User: The target is a BD-FAE-like domain-containing protein from Lactobacillus.

Target sequence: MLTAKVSGVVDFYGSVSVMREDSNPTTINHLQADSPEGMEMGHVDLRENSDLRRKLSVECNISKDTDIPPVLIIHGTKDRTVNTIGSTDLYLKLKECGKEASYILIKGADHDGGEFTSPAVLKELDAFIKHVLA

Starting nanobody, numbered sequentially along the chain: EVQLVESGGGLVQPGGSLRLSCAASGFTFRDYNMAWFRQAPGKEREFVAESFSRIIEKYGASVVGRFTMSRDDSKNTVYLQMNSLRAEDTAVYYCAARRKGGGARAPFYWGQGTLVTVSS

Backbone model:
């Protein structure tokens, strides 16, 4: 039997959760059937399907028994495309479940900007990579 | 001589806010990562926040979303804004500094601490 294992995960401003989209407006609707997330689930309105909404949200699918390598989460505090709260919720769940996780916030950064490849961020990324490959 | 002097601790009610300051001297401030730790009675020192630059920060899980760190390189000072305080935030809060580029093994310099008590 073949398995694929990774030594670490780096998450740049990922759309990892749709559980809190109702309370934090974004420039893209993430719940409607023709949204990227709705189309991914088969053209489903996630506001009307709580079971699929939870299955799509990474933090809802983590337990203490889940085999998860170290995770580095990087997100901007002013991301108007993908809510930062989703990354916060993922980080909190990972730590609650005893997993190794780090969470870097970049003040004032929106989605997918040059701040994410700045020297300071690259230094932290390098440190994380060295850590997980040691 | 490296000195880190915390201020702003005190008694505050649950749900309240408090702002801590740490004045640093004796080193080139911009060459150091600045951090906050805390220690509640009978517990080990717990990571709270670390500032790598004016805009790059890490937070401990117990405080993320509630606490905000900032640094002012022109004043050699770091701040910790603590909102939505809870009883479990009661602790002595320590300012700490370590040289950038030293990796995970770089030692921290420590302040003397400032007591924060969250109680009704």
């Amino acid at each position: 039997m073949l398995t694929a294992k990774v030594s670490g995960v780096v998450d740049f401003y990922g759309s990892v959760s749709v559980m809190r989209e109702d309370s934090n407006p974004t420039t893209i609707n993430h719940l409607q059937a023709d949204s990227p997330e709705g189309m991914e689930m088969g053209h489903v309105d996630l506001r009307e399907n709580s079971d699929l909404r939870r299955k799509l949200s990474v933090e809802c699918n983590i337990s203490k028994d889940t085999d998860i390598p170290p995770v580095l989460i990087i997100h901007g505090t002013k991301d108007r495309t993908v809510n930062t709260i989703g990354s916060t919720d993922l980080y909190l769940k990972l730590k609650e479940c005893g997993k190794e996780a780090s969470y870097i916030l970049i003040k004032g950064a929106d989605h997918d900007g040059g701040e994410f490849t700045s020297p300071a961020v690259l230094k932290e990324l390098d440190a994380f990579i060295k850590h997980v490959l040691a | 001589e490296v000195q880190l002097v915390e201020s702003g601790g005190g008694l505050v009610q649950p749900g309240g806010s408090l702002r801590l300051s740490c004045a640093a001297s004796g080193f080139t401030f911009r060459d150091y990562n600045m951090a906050w730790f805390r220690q509640a009675p009978g517990k080990e020192r717990e990571f709270v926040a670390e500032s790598f630059s004016r805009i790059i920060e890490k937070y401990g899980a117990s405080v993320v979303g509630r606490f905000t760190m900032s640094r002012d390189d022109s004043k050699n000072t770091v701040y910790l804004q603590m909102n939505s305080l809870r009883a479990e935030d009661t602790a002595v809060y320590y300012c700490a500094a370590r040289r950038k580029g030293g990796g995970a093994r770089a030692p921290f310099y420590w302040g003397q601490g400032t007591l924060v008590t969250v109680s009704s």

Model: All structures and binding changes here are computed predictions, not measurements.

User: If the I55L variant is made, in CDR2 of the binder, does it lose grip on the target?

Model: No, its predicted grip stays about the same. Isoleucine rests against the target's I106 and K107, with a backbone-to-backbone hydrogen bond to K107. Leucine keeps both links to K107 but leaves I106, so that contact seems dispensable. The starting design remains the incumbent, the best so far.

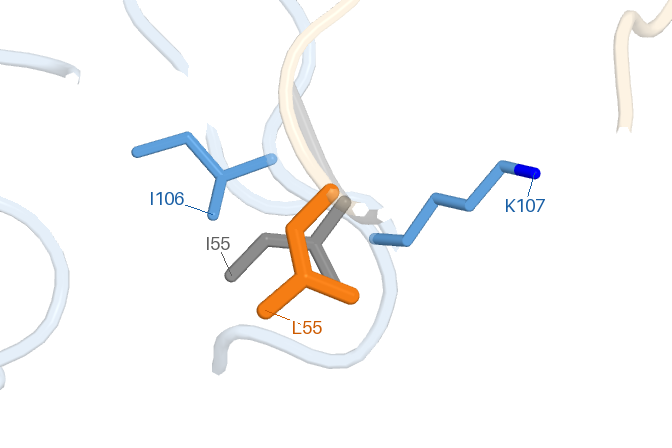
I55L beside the target's I106 and K107, with the old side chain gray, the new one orange and target residues blue. Each close-up shows one of several predicted models, with close polar atoms joined by dashes; the discussion ignores those that don't recur across predictions.

User: Is E57Y, also in CDR2, favourable or unfavourable for binding?

Model: Neither; it looks neutral in the prediction. Like glutamate, tyrosine bonds through its backbone to the target's L105 and lies against K107. It gives up the salt bridge to K107, and the binder's framework residue M69 also loses its backbone hydrogen bond to that lysine. The charge pair apparently is not essential. The incumbent keeps E57.

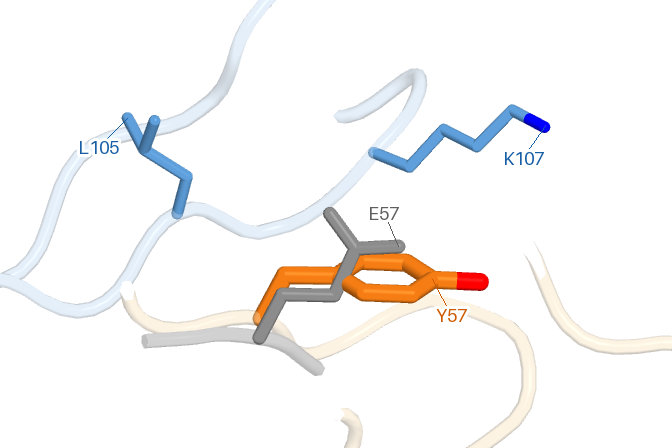
E57Y with the target's L105 and K107.

User: What happens to affinity when K58Y is introduced into CDR2?

Model: Predicted affinity falls. Lysine lies against I104 on the target's strand and forms a salt bridge with E124 on a helix. With tyrosine, the binder has no reliable modelled placement. Losing the positive charge or adding a bulky ring could be responsible, and K58 stays.

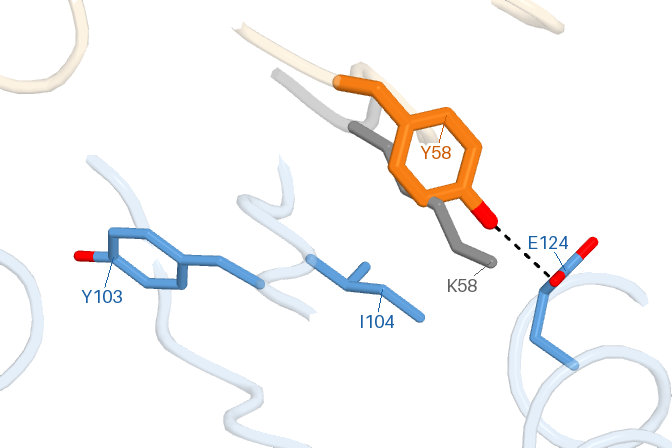
K58Y with the target's Y103, I104 and E124.

User: Does the binder lose grip with R30S+I55V+F108Y?

Model: Yes, its grip is expected to loosen. The binder's R30 in CDR1 and F108 in CDR3 have no stable contact with the target, while its I55 meets the target's I106 and K107. The variant's position on the target is uncertain, and no single swap can be blamed. None is kept.

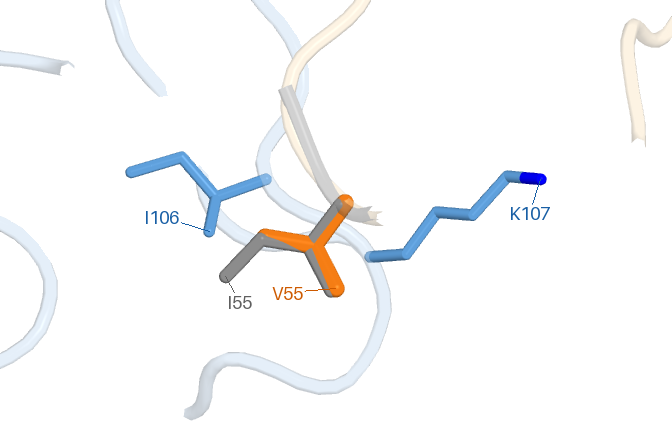
The I55V swap beside the target's I106 and K107.

User: Is I56L, in CDR2, favourable or unfavourable?

Model: Favourable, according to the prediction. Isoleucine touches the target's I106 and V121. Leucine keeps those and also reaches I104 and A120, spanning a hydrophobic patch between strand and helix. It branches farther from the backbone than isoleucine does, which probably suits the shape of that patch. This variant becomes the incumbent.

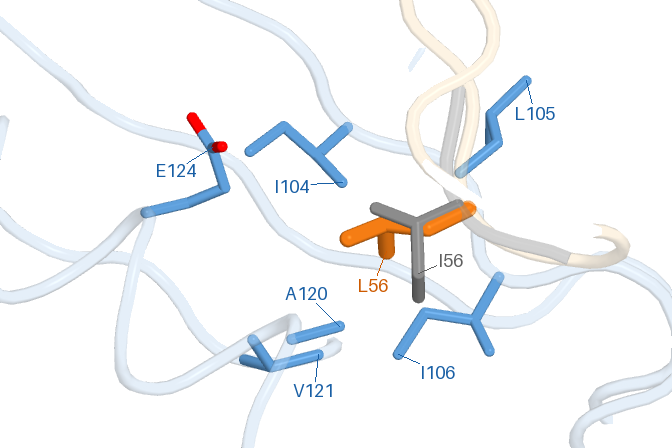
I56L among the target's I104, I106, A120 and V121.

User: What happens to affinity when E57K is introduced?

Model: Computed affinity falls sharply. Glutamate has a backbone hydrogen bond to the target's L105 and a salt bridge to K107, whereas the lysine variant finds no convincing docked arrangement. Since uncharged tyrosine is tolerated here, repulsion from K107 is a likelier cause than the missing salt bridge alone. The incumbent stands.

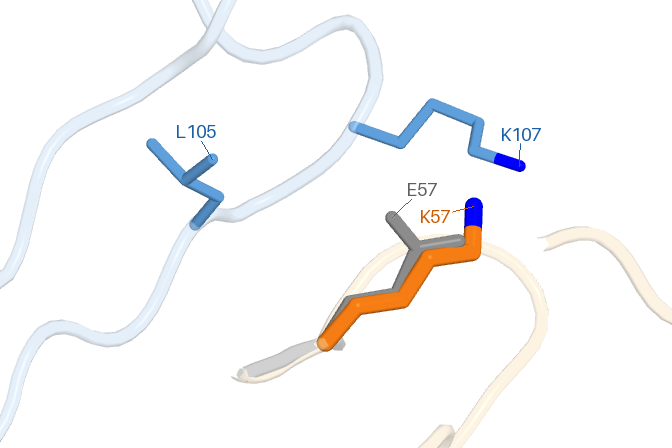
E57K, laid onto the earlier design's pose, with the target's L105 and K107.

User: Does the K58R variant lose grip on the target?

Model: No, its predicted grip tightens. In the incumbent, lysine's only steady partner is the target's I104, and arginine rests on the same residue. The binder's F52, in CDR2, now reaches I104 too. Arginine preserves the positive charge near the target's E124 and may help F52 settle against the strand. K58R joins the incumbent.

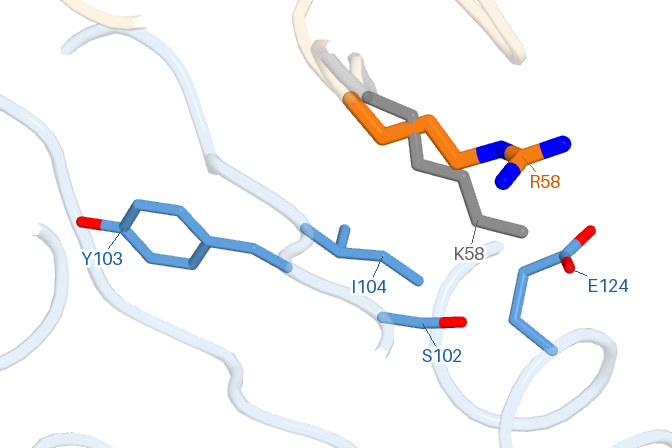
K58R with the target's S102, Y103, I104 and E124.

User: Is Y59M, further along CDR2, favourable or unfavourable?

Model: It is predicted to be favourable. Tyrosine lies against the target's L105 and hydrogen-bonds through its backbone to Y91. Methionine keeps the Y91 bond, leaves L105 and adds a backbone-to-backbone hydrogen bond with the target's Y103. The slimmer, flexible side chain may let the binder pair more fully with the target's strand.

Elsewhere, the binder's I55 loses its side-chain contact with the target's K107, E57 loses its salt bridge, and framework V64 comes away from the target's Y91. Even so, Y59M is carried forward.

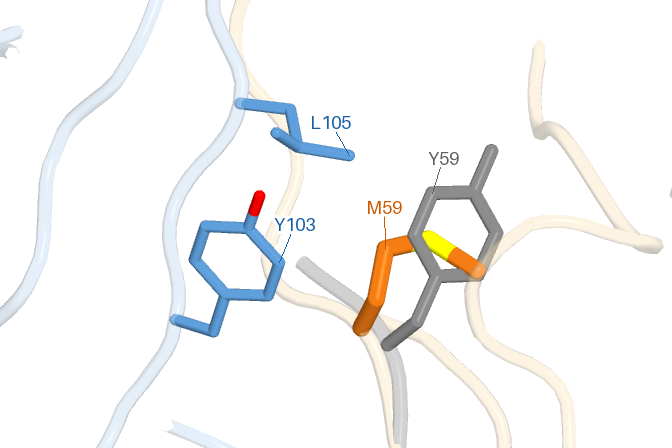
Y59M beside the target's Y103 and L105.

User: What happens to affinity with R58I?

Model: Predicted affinity drops steeply. Arginine lies against the target's I104, but with isoleucine the complex has no dependable modelled arrangement. A hydrophobic side chain might seem a good match for I104, yet this position appears to need length, positive charge or both. R58 stays.

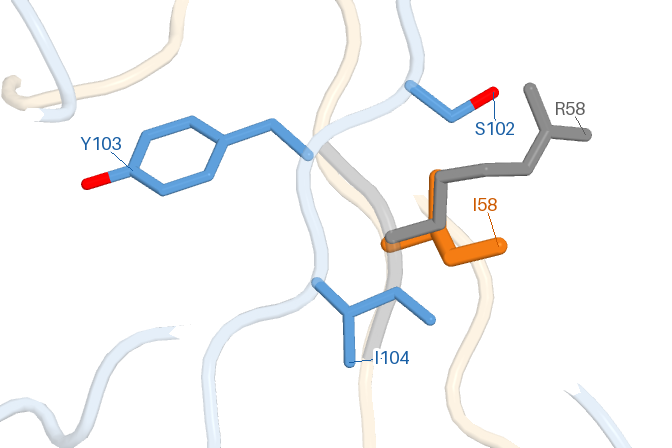
R58I with the target's S102, Y103 and I104.

User: If I55D+E57V+A106G is made, does the binder lose grip?

Model: No, its modelled grip tightens. The binder's D55 keeps the backbone bond to the target's K107 but drops isoleucine's contact with I106. V57 keeps the backbone bond to the target's L105 but drops glutamate's contact with K107. The binder's residue 106, in CDR3, makes no lasting contact as alanine or glycine.

Valine suits strand conformations, and aspartate puts a negative charge near K107, but the contacts do not explain the gain and no swap can be credited alone. All three enter the incumbent.

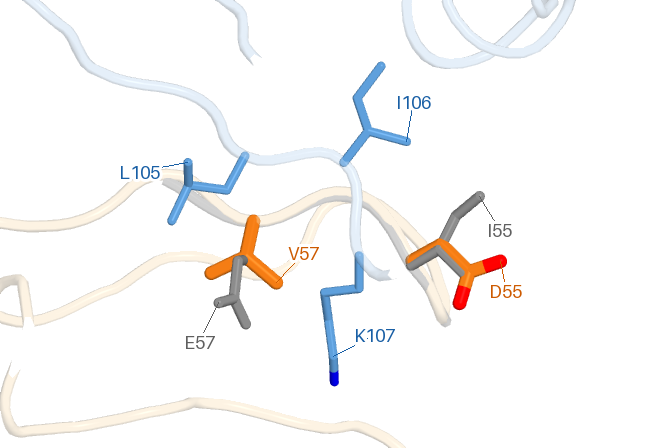
E57V and I55D beside the target's L105, I106 and K107.

User: Is F52R favourable or unfavourable?

Model: Unfavourable, the prediction says. Phenylalanine lies against the target's I104 and E124. Arginine stays on E124 and forms a salt bridge with it, but leaves I104. The binder's M59 and V64 also gain contact with the target's L105 and Y91, respectively. Hydrophobic cover over I104 seems to be worth more than these additions, and F52 stays.

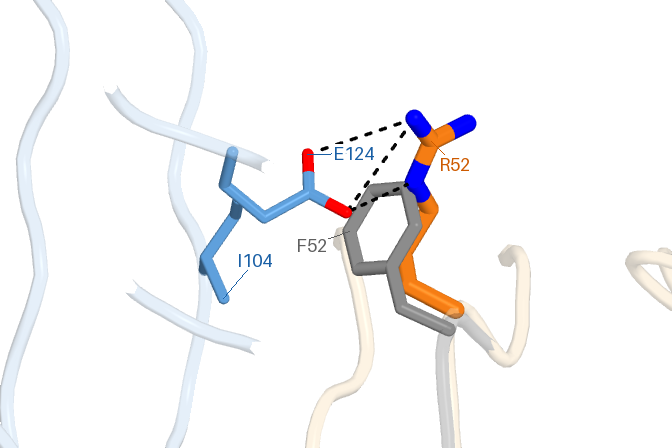
F52R with the target's I104 and E124.

User: What happens to affinity when R105W is introduced into the binder's CDR3?

Model: Predicted affinity holds steady. Arginine only grazes the target's E124, and tryptophan has no consistent contact, although the binder's V57 now touches the target's K107. This CDR3 position seems too peripheral to matter much. The incumbent is unchanged.

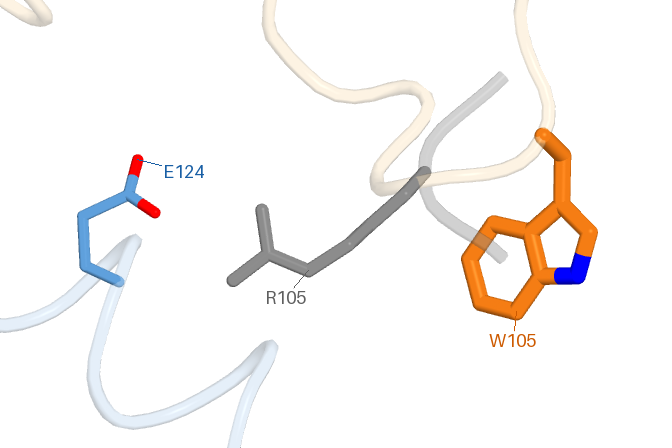
The binder's R105W with the target's E124.

User: Does R54E, in CDR2, cost the binder any grip?

Model: No, its computed grip is much the same. Both arginine and glutamate merely brush the target's K107, while the binder's V64 regains contact with the target's Y91. An acid near a lysine might sound helpful, but the two are probably too loosely associated to benefit. R54 stays.

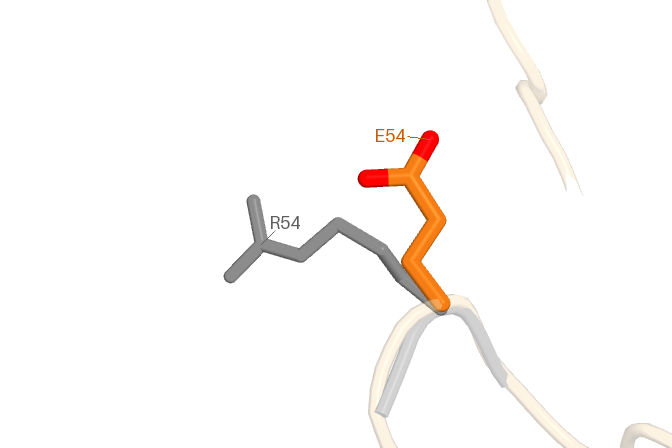
R54E, with no target residue close enough to be drawn.

User: Is F52L+L56Y+V57L favourable or unfavourable?

Model: Neither; the predicted effect is about neutral. The binder's L52 touches the target's I104 and E124, as phenylalanine does. Y56 leaves I104, keeps I106, A120 and V121, lies against S118, and hydrogen-bonds to S118 and the backbone of E115. L57 retains the backbone bond to the target's L105 and adds contact with K107.

The binder's R58 also gains contact and a hydrogen bond with the target's S102, plus a salt bridge with E124. New polar bonds must repay the cost of displacing water, which may be why they bring no net gain, though the swaps could also offset one another. None is adopted.

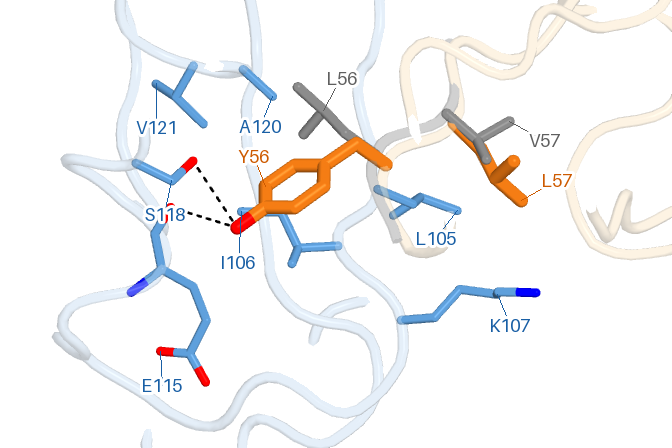
L56Y and V57L among the target's L105, I106, K107, E115, S118, A120 and V121.

User: What happens to affinity with D55A?

Model: Affinity is expected to hold steady. Alanine makes the same backbone-to-backbone hydrogen bond with the target's K107 as aspartate does. This suggests that position 55 works mainly through its backbone and that its negative charge adds little. The incumbent keeps D55.

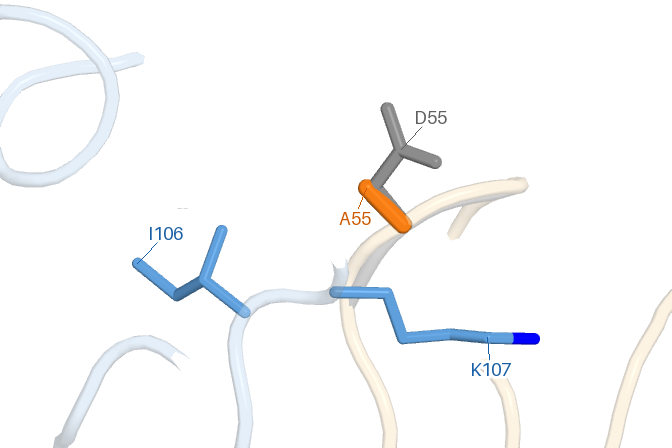
D55A beside the target's I106 and K107.

User: If the R58Y variant is made, does it lose grip?

Model: Yes, its predicted grip loosens greatly. Arginine touches just the target's I104, while tyrosine touches S102, I104 and E124 and hydrogen-bonds to E124. The binder's M59 and V64 gain contact with the target's L105 and Y91, respectively, but F52 is no longer against I104.

The contacts alone do not explain so large a loss. Taken with the other swaps at this position, it points to a need for a long, flexible, positively charged side chain. R58 stays.

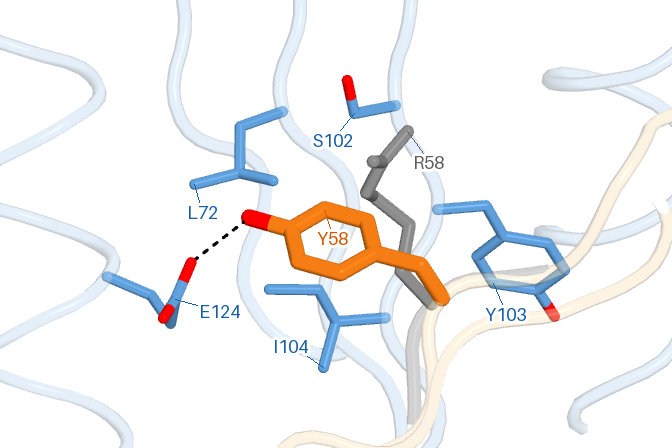
R58Y with the target's L72, S102, Y103, I104 and E124.

User: Is S53T, in CDR2, favourable or unfavourable?

Model: Neither; it is modelled as neutral. Serine and threonine both only skim A120 on the target's helix, so the extra methyl group apparently finds little to rest against. The incumbent keeps S53.

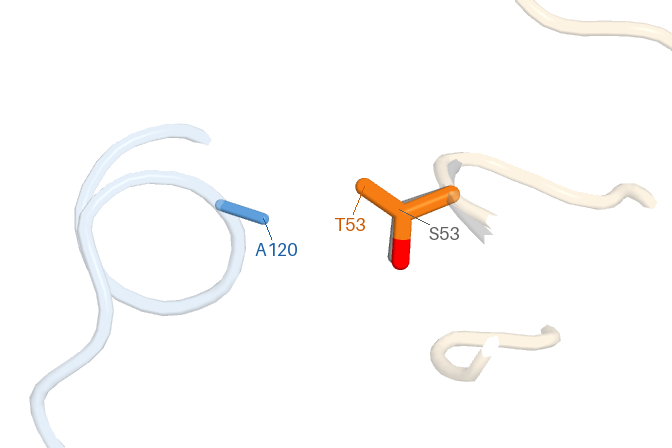
S53T near the target's A120.

User: Which design is best overall?

Model: The incumbent carrying I55D+I56L+E57V+K58R+Y59M+A106G. It is predicted to bind far better than the starting design, with moderate confidence in the modelled interface.

Its sequence is: EVQLVESGGGLVQPGGSLRLSCAASGFTFRDYNMAWFRQAPGKEREFVAESFSRDLVRMGASVVGRFTMSRDDSKNTVYLQMNSLRAEDTAVYYCAARRKGGGARGPFYWGQGTLVTVSS

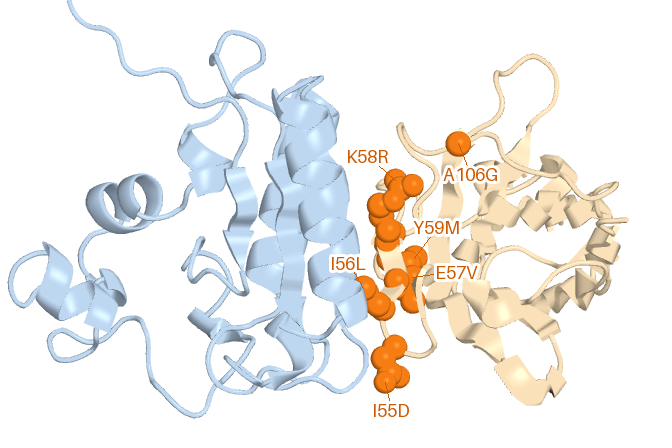
The whole final complex, with the target pale blue, the binder pale orange and the side chains that differ from the start as orange spheres.

User: What does this target want from a binder?

Model: The predictions favour a CDR2 that runs along the target's strand, with backbone hydrogen bonds from binder positions 55, 57 and 59 to the target's K107, L105 and Y103. Position 55 accepts varied side chains, 57 accepts acidic or uncharged ones, and 59 does better with methionine than tyrosine. The framework supports this pairing: the binder's A61 meets the target's Y91 and K95, V64 meets T88, L92 and Y103, and M69 bonds through its backbone to K107.

Among the binder's side chains, the predictions favour leucine at 56 for the target's I104, I106, A120 and V121 patch, a hydrophobic residue such as phenylalanine at 52 over I104, and a long positive residue at 58, preferably arginine. The swaps tried at binder positions 53, 54 and 105 make little difference.

They argue against lysine at 57, tyrosine or isoleucine at 58, and arginine at 52. Extra hydrogen bonds and salt bridges do not reliably improve predicted binding here, so preserving the strand pairing and hydrophobic fit comes first.